The target is a bacterial protein containing a Tox-HNH-HHH domain, and the sequence used here may be just one domain of it. The site is largely helical and rich in charged side chains. The binder is a nanobody of 114 residues.

Target sequence: MGNRFYDKEYKGRDIEFKSDNFSNGPRSKESLDRMNRQIDKDALGKEAGTANPHWHFEHDPTKADEMKPILDKLKENNIPWTWGKDAPSF

Starting nanobody: QVQLVESGGGLVQAGGSLRLSCAASGSVFNLNLMGWYRQAPGKQRELVAAIATTQLTVYADSVKGRFTLSRDNAKNTVYLQMNSLKPEDTAVYYCNVKGGNRYWGQGTQVTVSS

Modelled complex:
Amino acid sequence: MGNRFYDKEYKGRDIEFKSDNFSNGPRSKESLDRMNRQIDKDALGKEAGTANPHWHFEHDPTKADEMKPILDKLKENNIPWTWGKDAPSF
Amino acid sequence: QVQLVESGGGLVQAGGSLRLSCAASGSVFNLNLMGWYRQAPGKQRELVAAIATTQLTVYADSVKGRFTLSRDNAKNTVYLQMNSLKPEDTAVYYCNVKGGNRYWGQGTQVTVSS
Repeated sequence: MGNRFYDKEYKGRDIEFKSDNFSNGPRSKESLDRMNRQIDKDALGKEAGTANPHWHFEHDPTKADEMKPILDKLKENNIPWTWGKDAPSF
Repeated sequence: QVQLVESGGGLVQAGGSLRLSCAASGSVFNLNLMGWYRQAPGKQRELVAAIATTQLTVYADSVKGRFTLSRDNAKNTVYLQMNSLKPEDTAVYYCNVKGGNRYWGQGTQVTVSS
């Protein structure tokens, strides 16, 4: 698994911040493919014990239909996610 | 429900090779991670290798460069090519798959003699 730069390491969590504004039209195929690969890196890191990932979206990702497979994949890999204008509180 | 069929274990001389296979069937639509763990007598079970649907892989340090994990998504089958085998690779190897739930195979014995 290659190196992964997380936006913030905080209280034992590896936080990935996503600033996507879902009101600007659907995410591109390339953006969704990149998210899919990022989830795989996080899931493998979690499996190997080298990462404790959490995804935080600035905007509500449930408002974008194309995000449903991404959110489902996060759930299936036990990677928590939150959304909000402010950084998550733990 | 997911059924796992493992094959390819056995006895081999040090320096030899084995290829393990694990085919998943049943409710396999949501499997993201597939891979192998191993457990030697008196030791904790350890990750050997895992692979995601995108083919991204992770390996335990002890097997890097000697073992290669690959995955056929159409057949929901994972393969572990084990080269340059050492006596310390002797263990029961367990197939493991993860989607919403986690499933384990029955295990296959790999024995590497000197």

Residues are numbered sequentially along each chain, not by an antibody scheme. One helical stretch of the target presents Asn36, Arg37, Asp40, Lys41, Ala43, Leu44, Glu47 and Ala48. Another presents Lys73, Lys75, Glu76 and Asn77, followed by Asn78 in a loop. Each step mutates the incumbent, the best design so far, and is compared with it. All structures and binding effects described here are predicted by computation, not measured in a laboratory.

## Step 1: CDR1 and CDR3

Applied to the starting design, L33W/G100Y/R102K is predicted to disfavor binding strongly. Originally, binder Leu33 rests against target Ala43, Leu44 and Glu47, binder Arg102 forms a salt bridge with that glutamate, and binder Gly100 grazes target Glu76. The mutant cannot be placed reliably, so its contacts are unknown. Tryptophan may be too large for the leucine's seat, but the three mutations cannot be judged separately. The starting design stays.

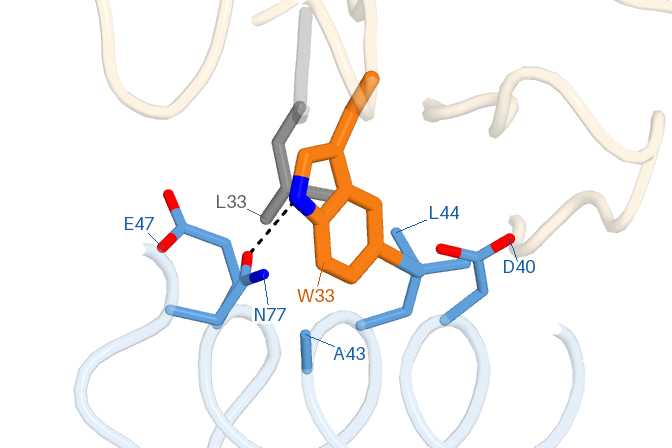
L33W near target Ala43, Leu44 and Glu47, with the old side chain in gray, the new one in orange and target residues in blue. Throughout, dashed lines are the polar contacts of just the one model drawn; a bond that most other predictions lack is treated as absent in the text.

## Step 2: Positions 98 and 100

The model says K98H/G100S weakens the interface. Binder Lys98 hydrogen-bonds to target Asn78 and the backbone of Glu76, whereas the shorter histidine bonds to target Glu47 instead. Binder Ser100 gains a backbone-to-backbone hydrogen bond with target Glu76, and binder Asn32 gains a bond to target Asp40. With bonds both lost and made, the contacts offer no clear explanation. Neither mutation is kept.

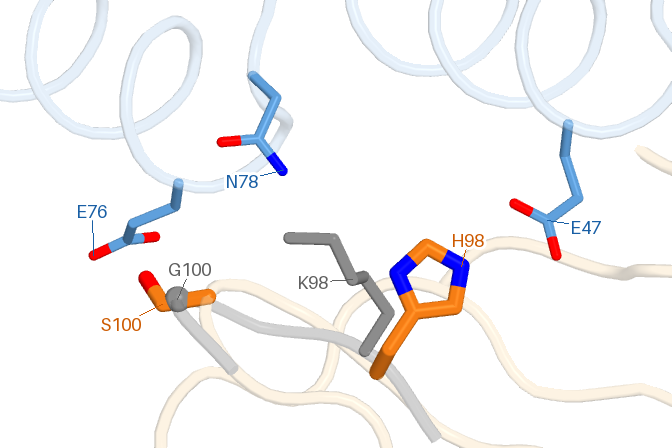
K98H/G100S with target Glu47, Glu76 and Asn78.

## Step 3: Positions 32 and 54

With N32H/T54Y, the binder's predicted affinity rises. Binder Asn32 only leans on target Asn77, while histidine also reaches target Lys73 and hydrogen-bonds to Glu76. At binder position 54, tyrosine gives up the threonine's hydrogen bond to target Asp40 and lies against Arg37. Binder Asn30 and Leu56 lose touch with target Glu76 and Asp40, respectively. The histidine's wider polar reach plausibly helps, although its effect is not isolated. The double mutant becomes the incumbent.

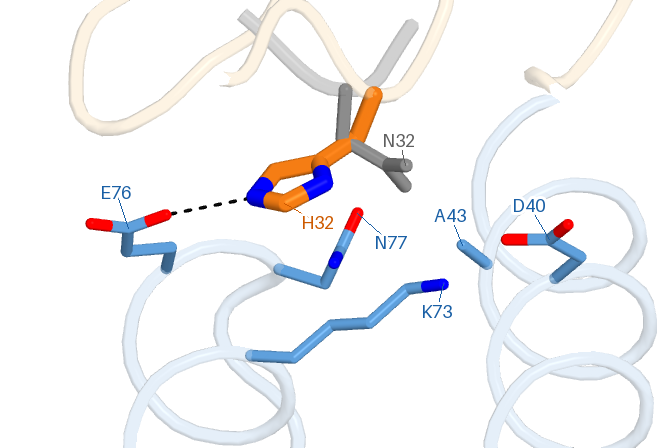
N32H among target Lys73, Glu76 and Asn77.

## Step 4: CDR2 and CDR3

For binding to the target, I51Q/G100L/R102I is computed to be very harmful, and no dependable complex emerges. Binder Ile51 and Gly100 have only glancing contacts, with target Leu44 and Glu76. Isoleucine at binder position 102 cannot reproduce the arginine's salt bridge to target Glu47, and a polar glutamine at 51 might disturb the nanobody's own packing. Either could contribute. The incumbent is unchanged.

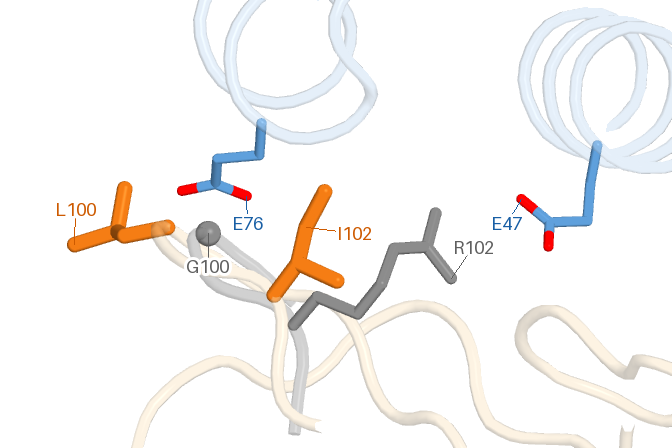
R102I and G100L with target Glu47 and Glu76.

## Step 5: Positions 54 and 58

Consider Y54T/V58Y, which is predicted to help binding. Restoring binder Thr54 exchanges the tyrosine's contact with target Arg37 for the original hydrogen bond to Asp40, a natural partner for a hydroxyl. At binder position 58, valine touches target Leu44, while tyrosine lies against Ala48, whose small methyl group leaves room for a ring. Either mutation may supply the gain. Both are carried forward, along with binder His32.

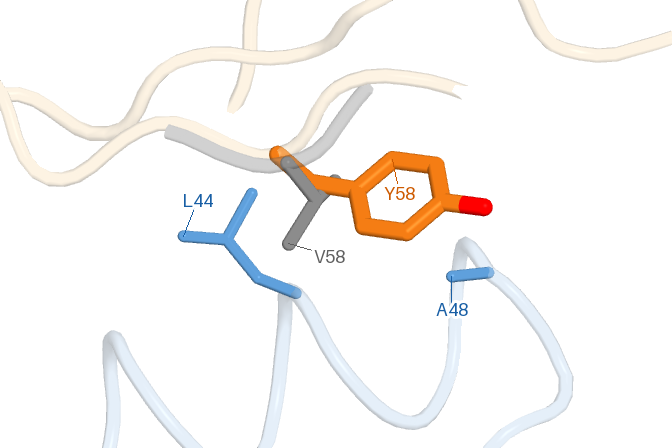
V58Y beside target Leu44 and Ala48.

## Step 6: Positions 29, 32 and 100

Applied to the incumbent, F29S/H32Q/G100Y favors binding in the model. Binder position 29 has no lasting target contact with either residue. Binder Gln32 trades the histidine's hydrogen bond to target Glu76 for bonds to Lys73 and Asn77, a role that suits an amide able to both donate and accept. Where glycine scarcely meets the target, binder Tyr100 lies against target Lys75 and Asn78 and hydrogen-bonds through its backbone to Glu76.

Elsewhere, binder Thr53 now bonds to target Asp40 and Lys73, bridging the two helical stretches. Binder Asn30 regains target Glu76, while binder Lys98 loses its bond to that residue's backbone. The richer network probably accounts for the gain, and all three mutations are kept. G100Y is evidently tolerable here, which shifts suspicion in step 1 toward its companions.

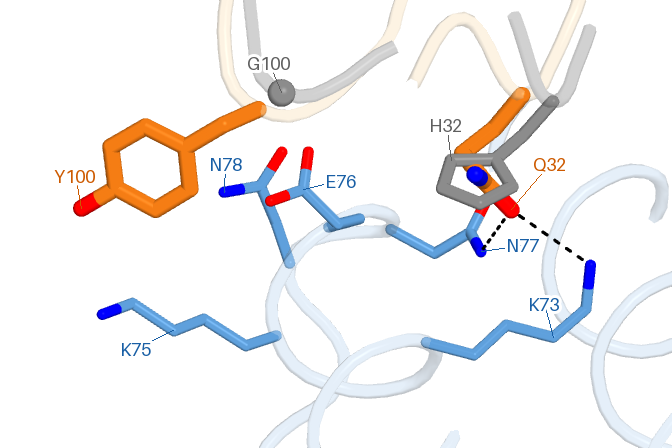
H32Q and G100Y with target Lys73, Lys75, Glu76, Asn77 and Asn78.

## Step 7: Positions 54 and 99

According to the model, T54Y/G99L weakens the interface. Binder Tyr54 keeps the threonine's contacts with target Arg37 and Asp40 and its backbone bond to Asp40, but swaps the other Asp40 hydrogen bond for one to Asn36. Binder Leu99 settles against target Glu76, which glycine only brushes, and binder Asn30 loses that contact. Together with step 5, this suggests that threonine suits position 54 better and that tyrosine may have been a passenger in step 3, though it is never tested alone. The incumbent stands.

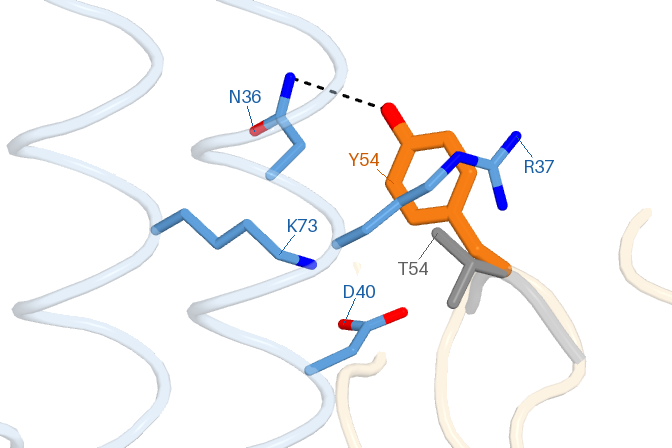
T54Y near target Asn36, Arg37 and Asp40.

## Step 8: Positions 33, 56 and 57

When the binder receives L33F/L56A/T57S, its expected affinity falls sharply. Binder Phe33 retains target Leu44 and Glu47 but loses the leucine's contact with Ala43. Binder Ala56 touches target Asp40 and Lys41 and, unlike leucine, misses Leu44. Binder position 57 remains marginal. Binder Gln32 also lets go of target Lys73 and Glu76 and bonds to Asp40. A poorer fit around the nonpolar patch seems to unsettle the neighboring polar contacts. The mutations are discarded.

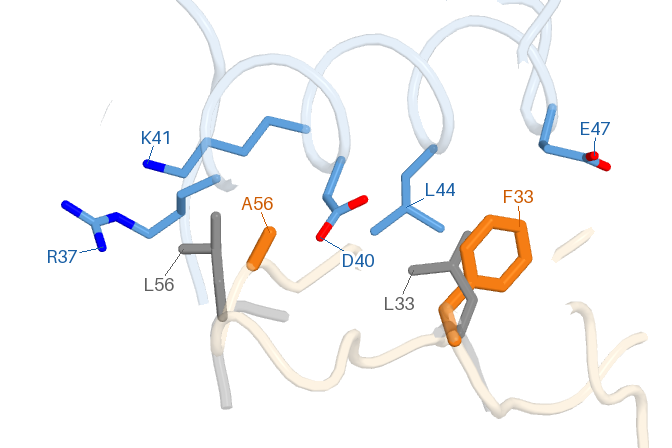
L33F and L56A near target Asp40, Lys41, Leu44 and Glu47, with the old binder laid onto the new pose.

## Step 9: Positions 56 and 99

For predicted binding, L56I/G99N is inconsequential. Binder Ile56 preserves the leucine's contacts with target Lys41 and Leu44 and adds Arg37. Binder Asn99, like glycine, only skims target Glu76 and Asn78. An aliphatic side chain of the same size apparently covers Leu44 equally well. The incumbent is retained.

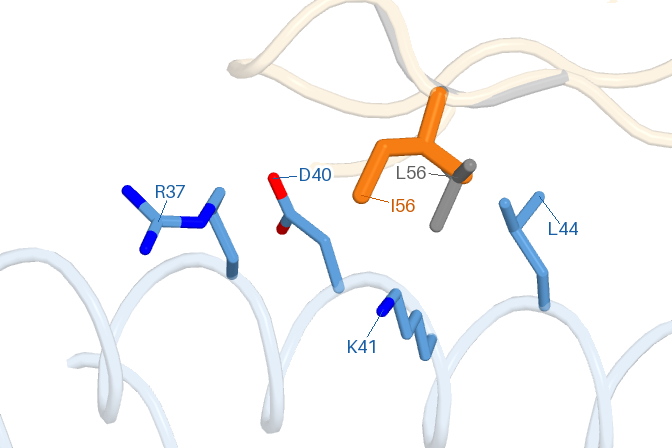
L56I against target Arg37, Lys41 and Leu44.

## Step 10: Positions 53 and 100

Take T53Q/Y100F, which leaves modelled binding about the same. Binder Gln53 keeps the threonine's hydrogen bond to target Lys73 but not the one to Asp40. Binder Phe100 loses target Asn78, yet still rests on Lys75 and makes the same backbone bonds to Glu76. The tyrosine hydroxyl thus appears dispensable, as does the bond from position 53 to Asp40. Neither mutation is adopted.

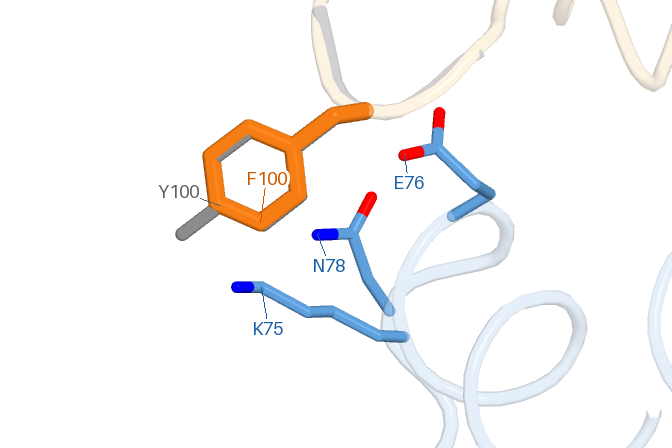
Y100F with target Lys75, Glu76 and Asn78.

## Step 11: Three neighbors in CDR2

Applied to the incumbent, I51L/A52F/T53S is predicted to disfavor binding severely, leaving no trustworthy pose. In the incumbent, binder Ala52 fits against target Asp40 and Leu44, between the barely engaged binder Ile51 and the hydrogen-bonding Thr53. The mutations at 51 and 53 are conservative, so crowding by a phenyl ring in place of a methyl group is the likeliest cause, though unproven. The incumbent stays.

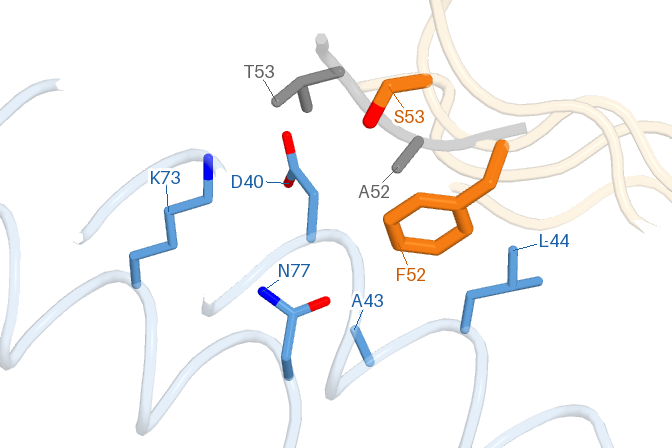
A52F and T53S near target Asp40, Leu44 and Lys73.

## Step 12: Positions 30 and 58

The model says N30Y/Y58S greatly weakens the interface. Binder Tyr30 touches target Glu76 just as asparagine does. Binder Ser58 contacts target Leu44 and gives up the tyrosine's hold on Ala48. Farther away, binder Gln32 loses its bond to target Lys73, and binder Thr53 loses its bonds to both Asp40 and Lys73. Removing one ring or adding the other may shift the binder enough to break this network. Both mutations are dropped.

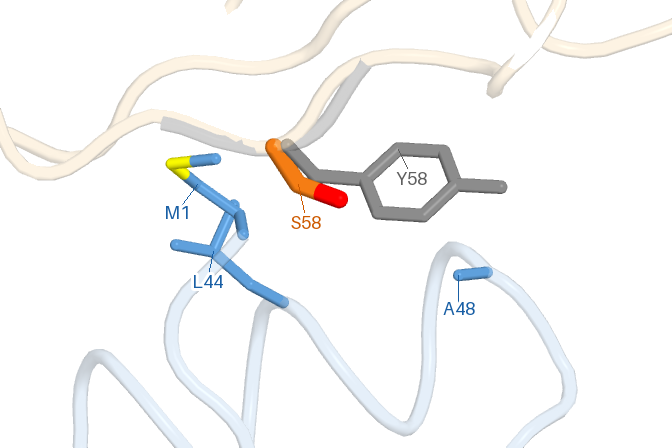
Y58S with target Leu44 and Ala48.

## Step 13: Positions 33 and 50

With L33H/A50F, computed affinity falls steeply, and the binder finds no convincing placement. Histidine puts a polar ring where binder Leu33 meets target Ala43, Leu44 and Glu47. Phenylalanine adds bulk where binder Ala50 just reaches target Leu44. Both could spoil the fit around that leucine. Tryptophan, phenylalanine and histidine at position 33 have each appeared in much poorer designs, though always with other mutations. The incumbent remains.

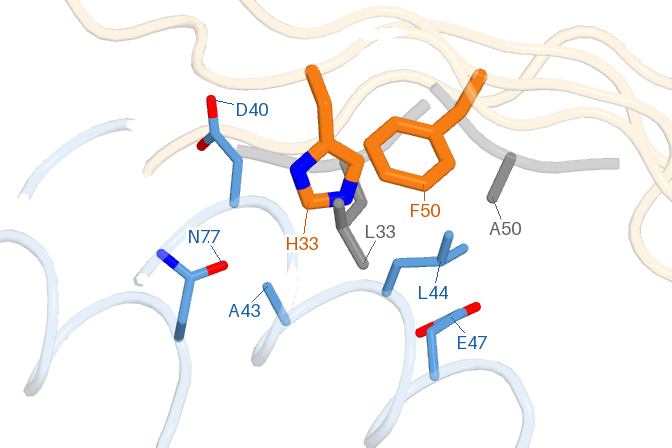
L33H and A50F near target Ala43, Leu44 and Glu47.

## Step 14: Positions 32 and 58

For binding, Q32E/Y58R is expected to be highly detrimental. Binder Glu32 turns the glutamine's hydrogen bond with target Lys73 into a salt bridge and keeps the bond to Asn77, but brings a negative charge close to target Asp40. Binder Arg58 still touches target Ala48, adds Leu44 and hydrogen-bonds to target Thr50. Meanwhile, binder Ala52 loses target Leu44, and binder Thr53 loses its bond to Asp40. Repulsion between the carboxylates may outweigh the new salt bridge. The pair is not kept.

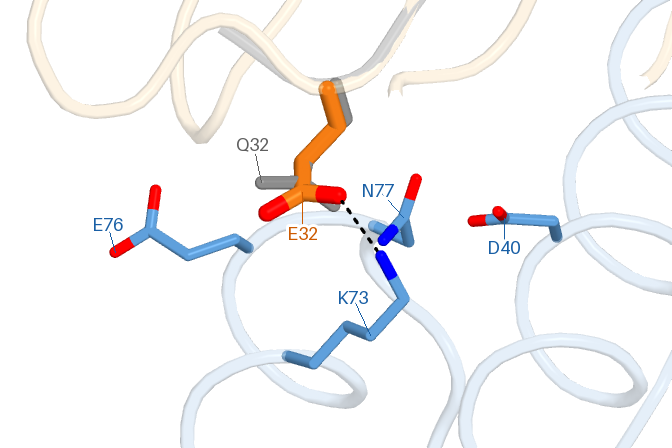
Q32E among target Asp40, Lys73, Glu76 and Asn77.

## Step 15: Positions 98 and 99

Consider K98I/G99R, which makes little difference to predicted binding. Binder Ile98 forfeits the lysine's hydrogen bond to target Asn78, and binder Arg99, like glycine, hardly engages the target. The backbone of binder Tyr100 picks up a bond to target Asn78, perhaps in compensation. Lysine at 98 therefore seems optional in this setting, and position 99 accepts a long polar side chain. The incumbent holds.

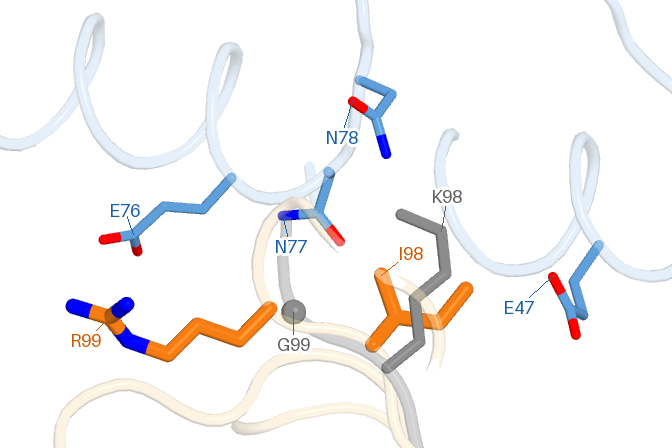
K98I/G99R with target Glu47, Glu76, Asn77 and Asn78.

## Step 16: Positions 58 and 98

Applied to the incumbent, Y58R/K98R disfavors binding in the model. Binder Arg58 again reaches beyond target Ala48 to Leu44 and Thr50. Binder Arg98 trades the lysine's bond to target Asn78 for bonds to Asn77, while the backbone of binder Tyr100 takes up Asn78. These added contacts do not explain the decline. Y58R is shared with step 14, hinting that the ring is preferable at 58, and the larger loss there is consistent with an extra penalty from Q32E. Neither mutation is retained.

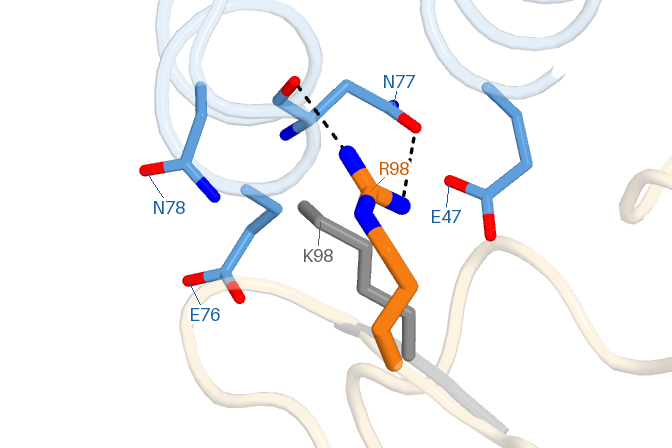
K98R with target Glu47, Glu76, Asn77 and Asn78.

## What the target wants

The best design overall comes from step 6 and differs from the start by F29S/N32Q/V58Y/G100Y. It is predicted to bind far better than the starting nanobody, with a confidently modelled interface.

Final nanobody: QVQLVESGGGLVQAGGSLRLSCAASGSVSNLQLMGWYRQAPGKQRELVAAIATTQLTYYADSVKGRFTLSRDNAKNTVYLQMNSLKPEDTAVYYCNVKGYNRYWGQGTQVTVSS

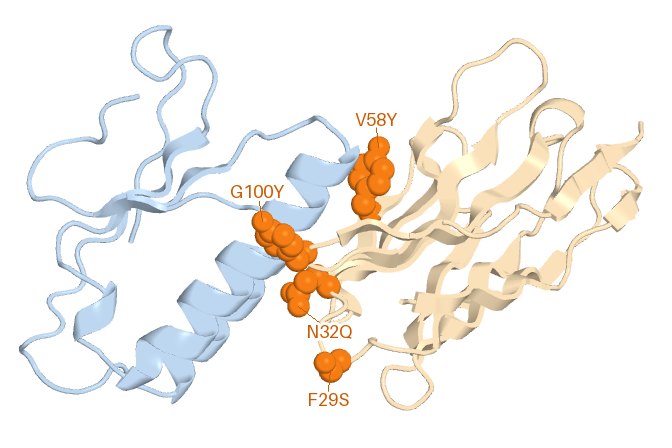
The whole final complex, with the target in pale blue, the binder in pale orange and the side chains that differ from the start as orange spheres.

The predictions favor a close nonpolar fit around target Ala43, Leu44 and Ala48. On the binder, this means leucine at 33, small residues at 50 and 52, leucine or isoleucine at 56, and tyrosine at 58. Framework Leu47 of the binder adds contacts with target Glu47 and Ala48.

Around target Asp40, Lys73 and Asn77, they favor neutral hydrogen-bonding side chains on the binder: glutamine at 32, threonine or glutamine at 53, and threonine at 54. Binder Tyr37 and Arg102 hold target Glu47, and both designs that replace the arginine fare far worse. At binder position 100, tyrosine or phenylalanine lies against target Lys75 while the backbone bonds to Glu76. Binder positions 98 and 99 allow some variation but yield no predicted gain.

The models argue against rings at binder positions 33, 50 and 52, against shrinking 56, against serine or arginine at 58, and against a negative charge at 32, close to target Asp40. Because every step combines mutations, each of these preferences is an inference from designs taken as a whole.